How does a small protein grip a surface that mixes an exposed strand edge, hydrophobic side chains and charged groups? The strand offers backbone hydrogen bonds, the hydrophobic groups need a matching shape, and the charges need partners if they are to give up water. The target here is large ribosomal subunit protein bL28 from Mesorhizobium japonicum, and the binder is an 87-residue minibinder. Every structure, and every gain, loss or tie in binding, is a computational estimate rather than a measurement.

Target sequence: MSRTCELTAKAVQTGNNVSHANNKTKRRFLPNLVNVTLISEALNQNVRLRISANALRSVEHRGGLDAFLAKADVKELSQRARLLKKQIAKKLAEQVAA

Starting binder: SEDDEYYYEYERYRDSKGREFYLSFRRLKPDKKKPRKRVPYRLRLYSKEEKIYYYLYKSLPANKKISLEEAKRRMLKKLKKVLAAQQ

Modelled complex:
């Protein structure tokens, strides 16, 4: 099972939070994740995700999964979220062109 | 009902296949100290059979006059449509 948030991922950060130099701090860090099924209106689908509580709060404040992904910086998104963002953007662009 | 931050409504919902759900609808209360251009709404559906929470979020402009009941009706209609399509 995924141990990482399926919406927000930590960007690859060279030189930051590298733990090999600090052996005294054991990073037994497990993010708090919840299993949710979010509705995407653009895709007309339910989307089953395991995401952090913080990500879910952001989804709510942004007004839903579609709105969250539309405004999100791609660098801050997980691989799965980047695919969803692309699908939703394509779907919305088709609606405007029609 | 309500708390300090949200208005809530609750009901039971049965779909066309006879499956039972618990419905929870909420809308963010206005905050004069932190006014919003868009107001978040949440419709949450709990399926007793699947033990799954389905969430539909929507944001409407604060200056748009729509009743809580009409917002709930529209969101429920959309949620039903998506769930029926997924089988």
């Amino acid at each position: 099972m995924s141990r990482t948030c399926e919406l927000t991922a930590k960007a690859v950060q060279t030189g930051n939070n590298v733990s090999h130099a600090n052996n005294k701090t054991k990073r037994r860090f497990l993010p708090n994740l919840v299993n949710v099924t979010l509705i995407s209106e653009a895709l007309n689908q339910n989307v089953r995700l395991r995401i952090s509580a913080n990500a879910l709060r952001s989804v709510e404040h942004r007004g839903g999964l579609d709105a969250f992904l539309a405004k999100a910086d791609v660098k801050e998104l997980s691989q799965r979220a980047r695919l969803l963002k692309k699908q939703i953007a394509k779907k919305l662009a088709e609606q405007v062109a029609a | 009902s309500e708390d300090d931050e949200y208005y809530y409504e609750y009901e039971r919902y049965r779909d066309s296949k006879g499956r039972e759900f618990y419905l929870s609808f909420r809308r963010l209360k206005p905050d004069k100290k932190k006014p919003r251009k868009r107001v978040p709404y949440r419709l949450r559906l709990y399926s007793k059979e699947e033990k799954i929470y389905y969430y539909l979020y929507k944001s409407l402009p604060a200056n748009k006059k729509i009743s809580l009941e009409e917002a709930k009706r529209r969101m429920l209609k959309k949620l039903k449509k998506v769930l029926a399509a997924q089988q």

In the starting model, the binder's fourth strand pairs with the target's backbone at Thr37 and Ile39. Binder side chains also reach the target's Glu41, its Asn44 to Asn46 stretch and the helix bearing Glu60. Substitutions are always in the binder, and each variant is compared with the baseline, the best design so far.

Would the Y54T, K58N variant bind the target more weakly than the baseline, or more strongly? Prediction: much more weakly.

In the baseline's fourth strand, Tyr54 rests against the target's Thr37 and Asn46, and Lys58 forms a salt bridge with the target's Glu41. The variant cannot be placed reliably, so its contacts are unknown, and either substitution could be responsible.

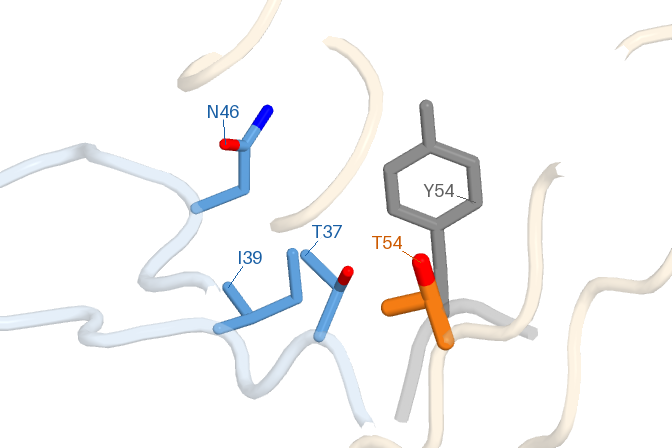
Y54T laid onto the baseline pose near target Thr37, Ile39 and Asn46, with the old side chain gray, the new one orange and the target's residues blue. The close-ups each come from a single predicted structure, whose polar contacts are dashed; the text follows the consensus of the predictions, so the two can differ.

Does the Y54T, K78R variant outperform the baseline at binding? Prediction: no, it falls far short.

The smaller Thr54 touches the target's Thr37 and Ile39 but misses Asn46. In the binder's helix, Arg78 hydrogen-bonds to the backbone of target Glu41, replacing the salt bridge of Lys78. Losing the broad aromatic ring may be costly, but the two effects are not separated.

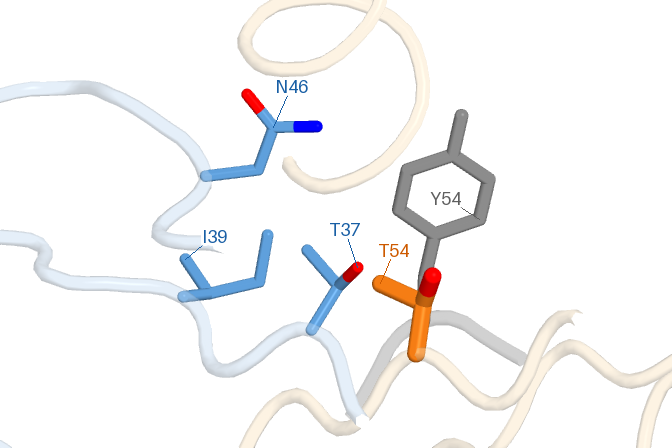
Y54T beside target Thr37, Ile39 and Asn46.

Does K58N alone represent an improvement in binding? Prediction: no, a large regression.

This substitution is enough to leave the binder without a dependable placement. Asparagine is shorter than lysine and neutral, so the likely cause is loss of the charge pairing with target Glu41.

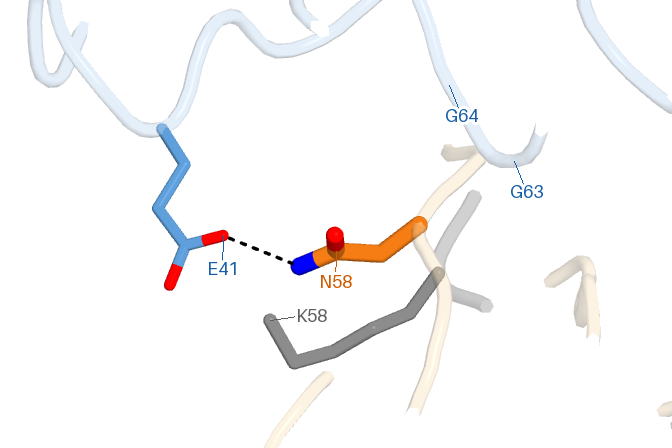
K58N near target Glu41, Gly63 and Gly64.

Would the I52Y, Y57F variant bind more weakly or more strongly? Prediction: probably neither; roughly equal.

On the fourth strand, Ile52 only grazes target Thr37, whereas Tyr52 lies against Asn35, Val36, Thr37 and Arg48, hydrogen-bonding to Arg48 and the Val36 backbone. Phe57 keeps the contacts of Tyr57 with target Leu56, Val59, Glu60 and Gly64, suggesting that the hydroxyl is dispensable. The added contacts bring no clear gain, and the baseline stays.

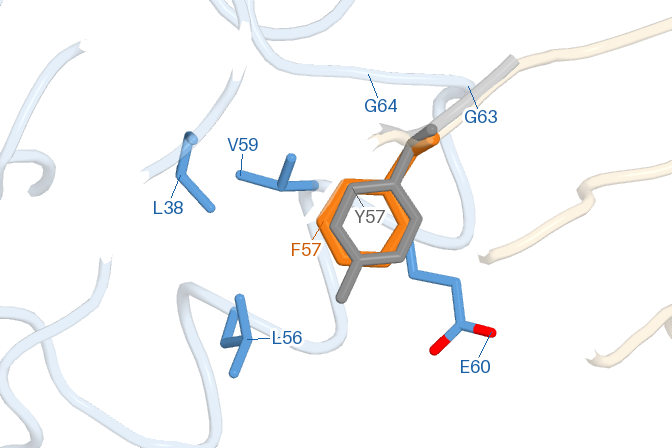
Y57F among target Leu56, Val59, Glu60 and Gly64.

Does the R36K, Q86K variant outperform the baseline? Prediction: no, it underperforms.

The binder's loop residue Arg36 brushes target His61, while Lys36 finds no lasting partner. In the binder's helix, Gln86 sits against target Gln45 and Asn46, but Lys86 hardly reaches Asn46. A neutral amide may suit these neighbours better, though both positions lose contact.

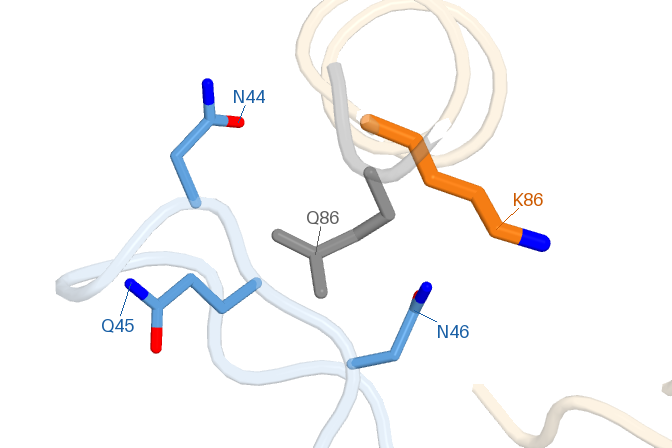
Q86K near target Asn44, Gln45 and Asn46.

Does R26K represent an improvement in binding? Prediction: no, a regression.

Arg26, on the binder's second strand, forms a salt bridge with target Glu60. Lys26 keeps the charge but makes only glancing contact. Arginine's longer reach and broad guanidinium group probably matter here, and a new contact between binder Tyr57 and target Gly63 does not compensate.

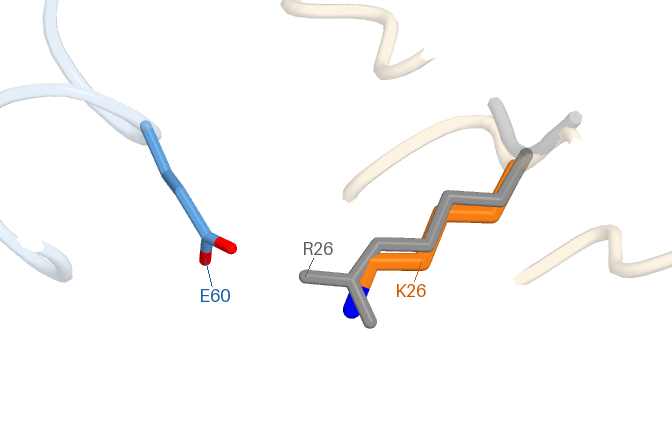
R26K beside target Glu60.

Would the Y54L, L56K variant bind more weakly or more strongly? Prediction: much more weakly.

The binder's Leu56, on the fourth strand, normally lies against target Ile39 and Glu41. Lysine might seem a partner for the glutamate, but it also brings charge next to the isoleucine, while Y54L removes the ring over target Thr37 and Asn46. No trustworthy pose emerges to distinguish these explanations.

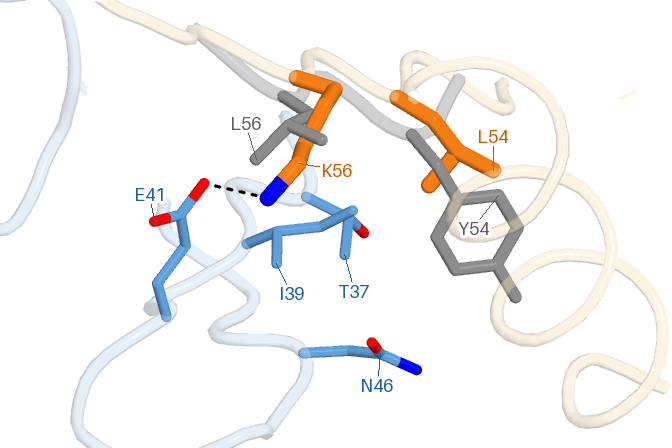
L56K and Y54L near target Thr37, Ile39, Glu41 and Asn46.

Does the V82L variant outperform the baseline? Prediction: no, it underperforms by a wide margin.

From the binder's helix, Val82 nestles against target Ile39, Asn44 and Gln45. Leu82 keeps the first two and loses Gln45. Both residues are hydrophobic, so shape is the likelier issue: valine branches at the beta carbon, next to the backbone, and leucine one carbon farther out.

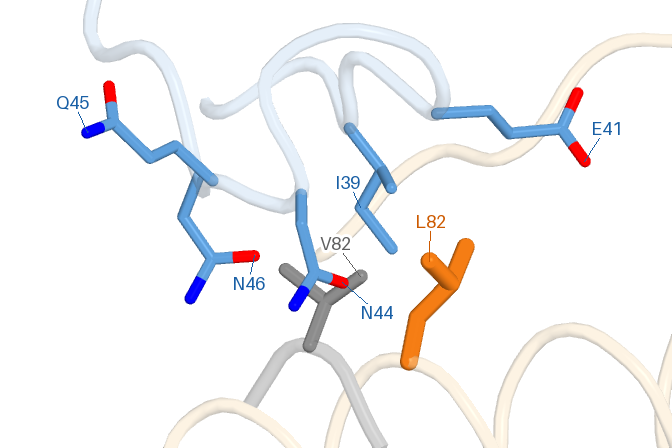
V82L near target Ile39, Asn44 and Gln45.

Does L56D represent an improvement in binding? Prediction: no, a severe regression.

The leucine's contacts with target Ile39 and Glu41 give way to an uncertain binding arrangement. Aspartate plausibly offends both neighbours, offering little nonpolar surface to the isoleucine and repelling the glutamate.

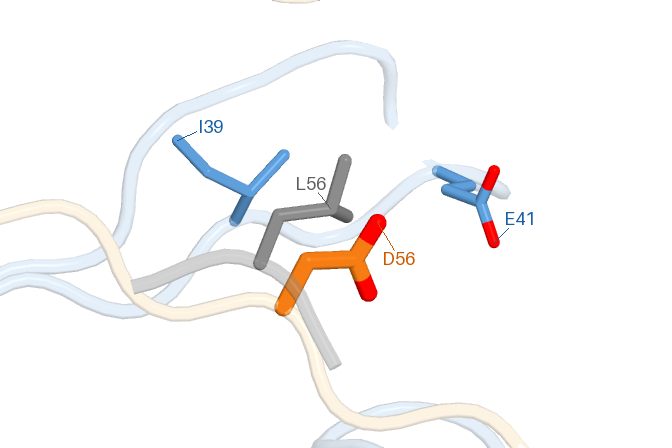
L56D laid onto the baseline pose beside target Ile39 and Glu41.

Would the V82I variant bind more weakly or more strongly? Prediction: more strongly.

Ile82 retains valine's contacts with target Ile39, Asn44 and Gln45 and adds Glu41. Nearby, binder Gln86 gains a hydrogen bond to the backbone of target Asn44. Isoleucine has the same formula as leucine, so the contrast suggests that extra bulk helps when the beta branch is preserved. V82I becomes the baseline.

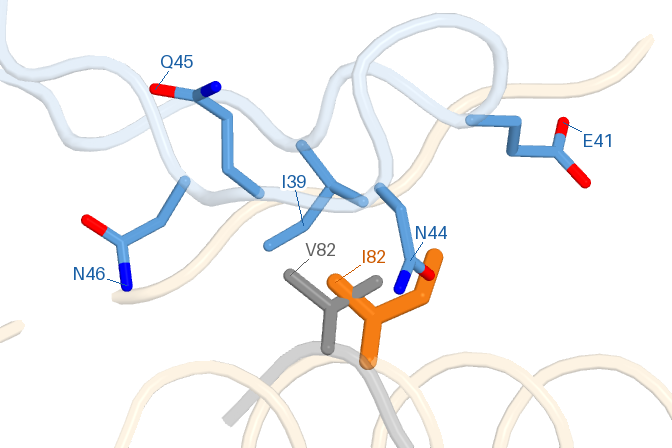
V82I among target Ile39, Glu41, Asn44 and Gln45.

Does the K34R variant outperform the baseline? Prediction: no, they perform alike.

Neither lysine nor arginine at this binder loop position holds a persistent contact with the target. The charge is also unchanged, which fits the tie, and Lys34 stays.

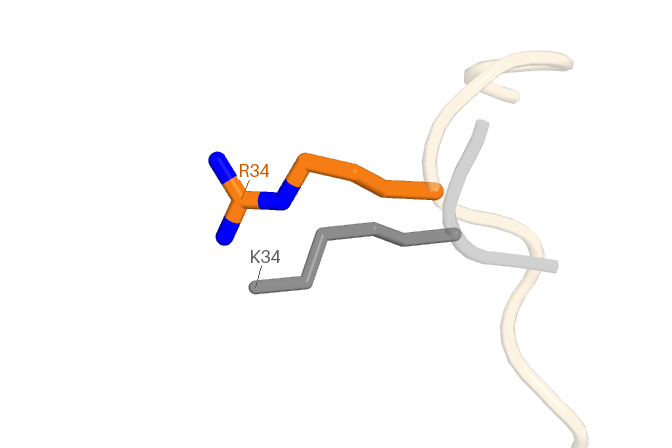
K34R, with no target residue close enough to be drawn.

Does the Y53D, I82L variant represent an improvement in binding? Prediction: no, a large regression.

Binder Tyr53 shares a backbone hydrogen bond with target Thr37. Aspartate could form that bond too, but it favors strands less, and Leu82 gives up the beta branch beside target Ile39. The variant has no reliable pose. Since leucine has already fared poorly alone, the cost of Y53D remains unknown.

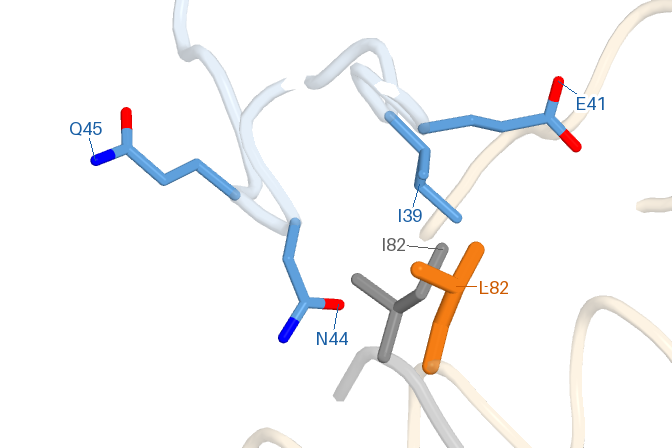
I82L near target Ile39, Glu41, Asn44 and Gln45.

Would the R36Q, Y57R variant bind more weakly or more strongly? Prediction: far more weakly.

In this baseline, binder Arg36 hydrogen-bonds to target His61, including its backbone, and Tyr57 covers target Leu56, Val59, Glu60 and Gly64. Glutamine shortens the first side chain, and arginine puts a charge against a partly hydrophobic patch. Either could explain why the variant's placement is uncertain.

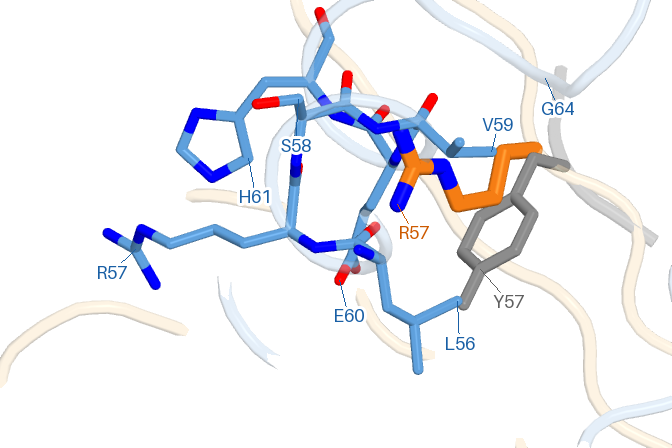
Y57R laid onto the baseline pose near target Leu56, Val59, Glu60 and Gly64.

Does the L56F, K78R variant outperform the baseline? Prediction: yes, it outperforms.

Binder Phe56 meets target Ile39 and Glu41 as leucine does, but with a broader face. Arg78 forms a salt bridge with Glu41, which Lys78 merely touches in this baseline. The gain comes despite lost backbone hydrogen bonds from binder Tyr53 to target Thr37 and from binder Gln86 to target Asn44. Neither substitution can take sole credit, especially as Arg78 makes no such bridge alongside Y54T. Both enter the baseline.

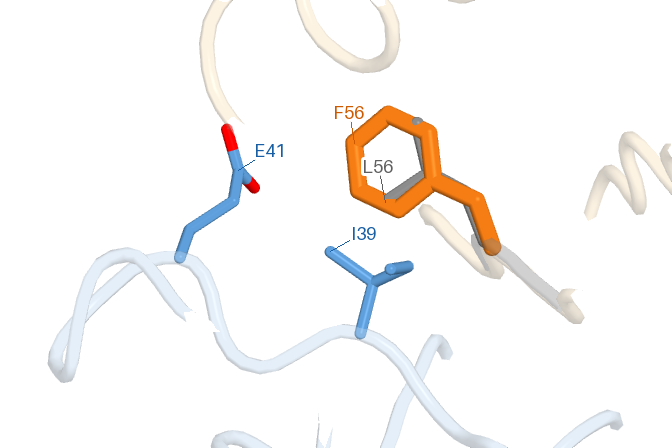
L56F beside target Ile39 and Glu41.

Does the K58L, Q86N variant represent an improvement in binding? Prediction: no, a regression.

Leu58 cannot form a salt bridge and only skims target Glu41 and Gly63. Asn86 keeps its contact with target Gln45, adds Asn46 and hydrogen-bonds to the Asn44 backbone. Meanwhile, target Glu60 trades binder Tyr6 and Arg26 for Leu28 and Arg42. The missing charge at position 58 is a plausible cause, consistent with K58N, but it is not isolated here.

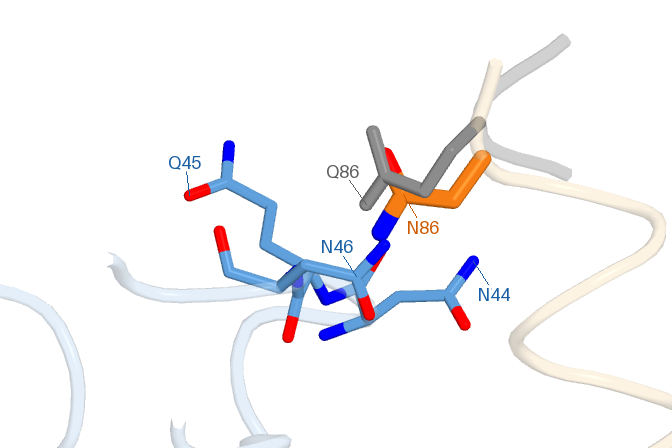
Q86N near target Asn44, Gln45 and Asn46.

Would the Y54T, Y55L variant bind more weakly or more strongly? Prediction: much more weakly.

Thr54 touches target Ile39 instead of Thr37 and Asn46. Next along the strand, Leu55 keeps the tyrosine's contact with target Leu38 and backbone bond to Thr37, but loses Val36 and the backbone bond to Ile39. Hydrogen bonds from binder Tyr6 to target Glu60 and binder Arg36 to the His61 backbone also vanish. Removing both rings may loosen the strand pairing and shift the binder.

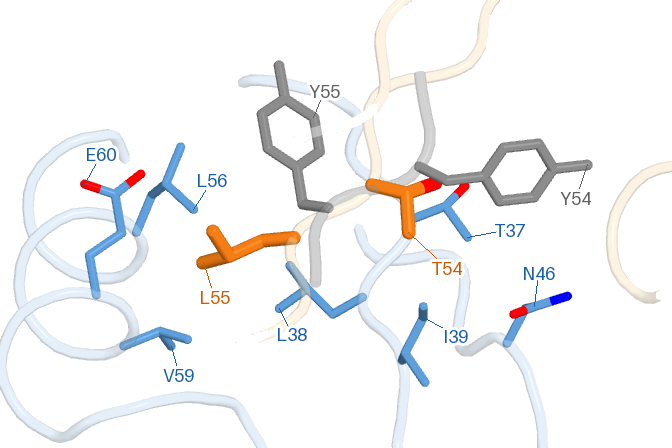
Y55L and Y54T near target Thr37, Leu38, Ile39 and Asn46.

The best design overall carries L56F, K78R and V82I. It is predicted to bind better than the starting design, with a confidently modelled interface.

Final binder: SEDDEYYYEYERYRDSKGREFYLSFRRLKPDKKKPRKRVPYRLRLYSKEEKIYYYFYKSLPANKKISLEEAKRRMLKRLKKILAAQQ

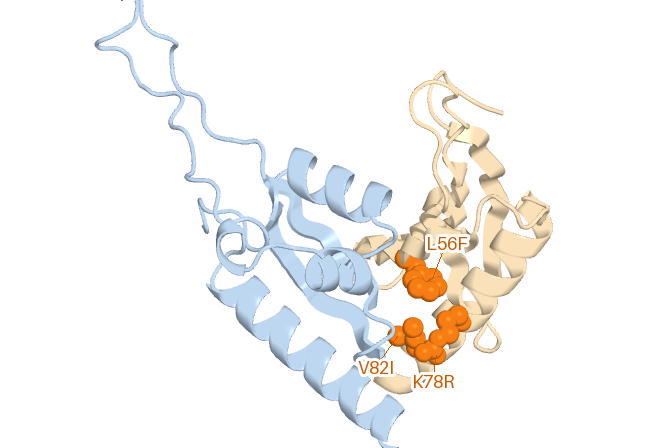
The whole final complex, with the target pale blue, the binder pale orange and the side chains that differ from the start shown as orange spheres.

For this target, the predictions favor a binder strand that pairs with Thr37 and Ile39 and carries aromatic side chains. Binder Tyr55 supplies the backbone bonds, Phe56 covers target Ile39, and tyrosine or apparently phenylalanine at 57 meets the target's helix. Every variant lacking Tyr54 fares much worse, although that residue is never changed alone. At binder position 82, beta-branched hydrophobic residues are favored, isoleucine above valine.

Around this core, the predictions favor positive partners for the target's glutamates: Lys58 and Arg78 for Glu41, and Arg26 for Glu60. Support for binder Arg36 near target His61 and an amide at binder position 86 comes only from paired substitutions. The changes predicted to be worth avoiding are leucine at 82, lysine at 26, loss of the positive charge at 58 and aspartate at 56, with more tentative warnings against positive charge at 56 or 57.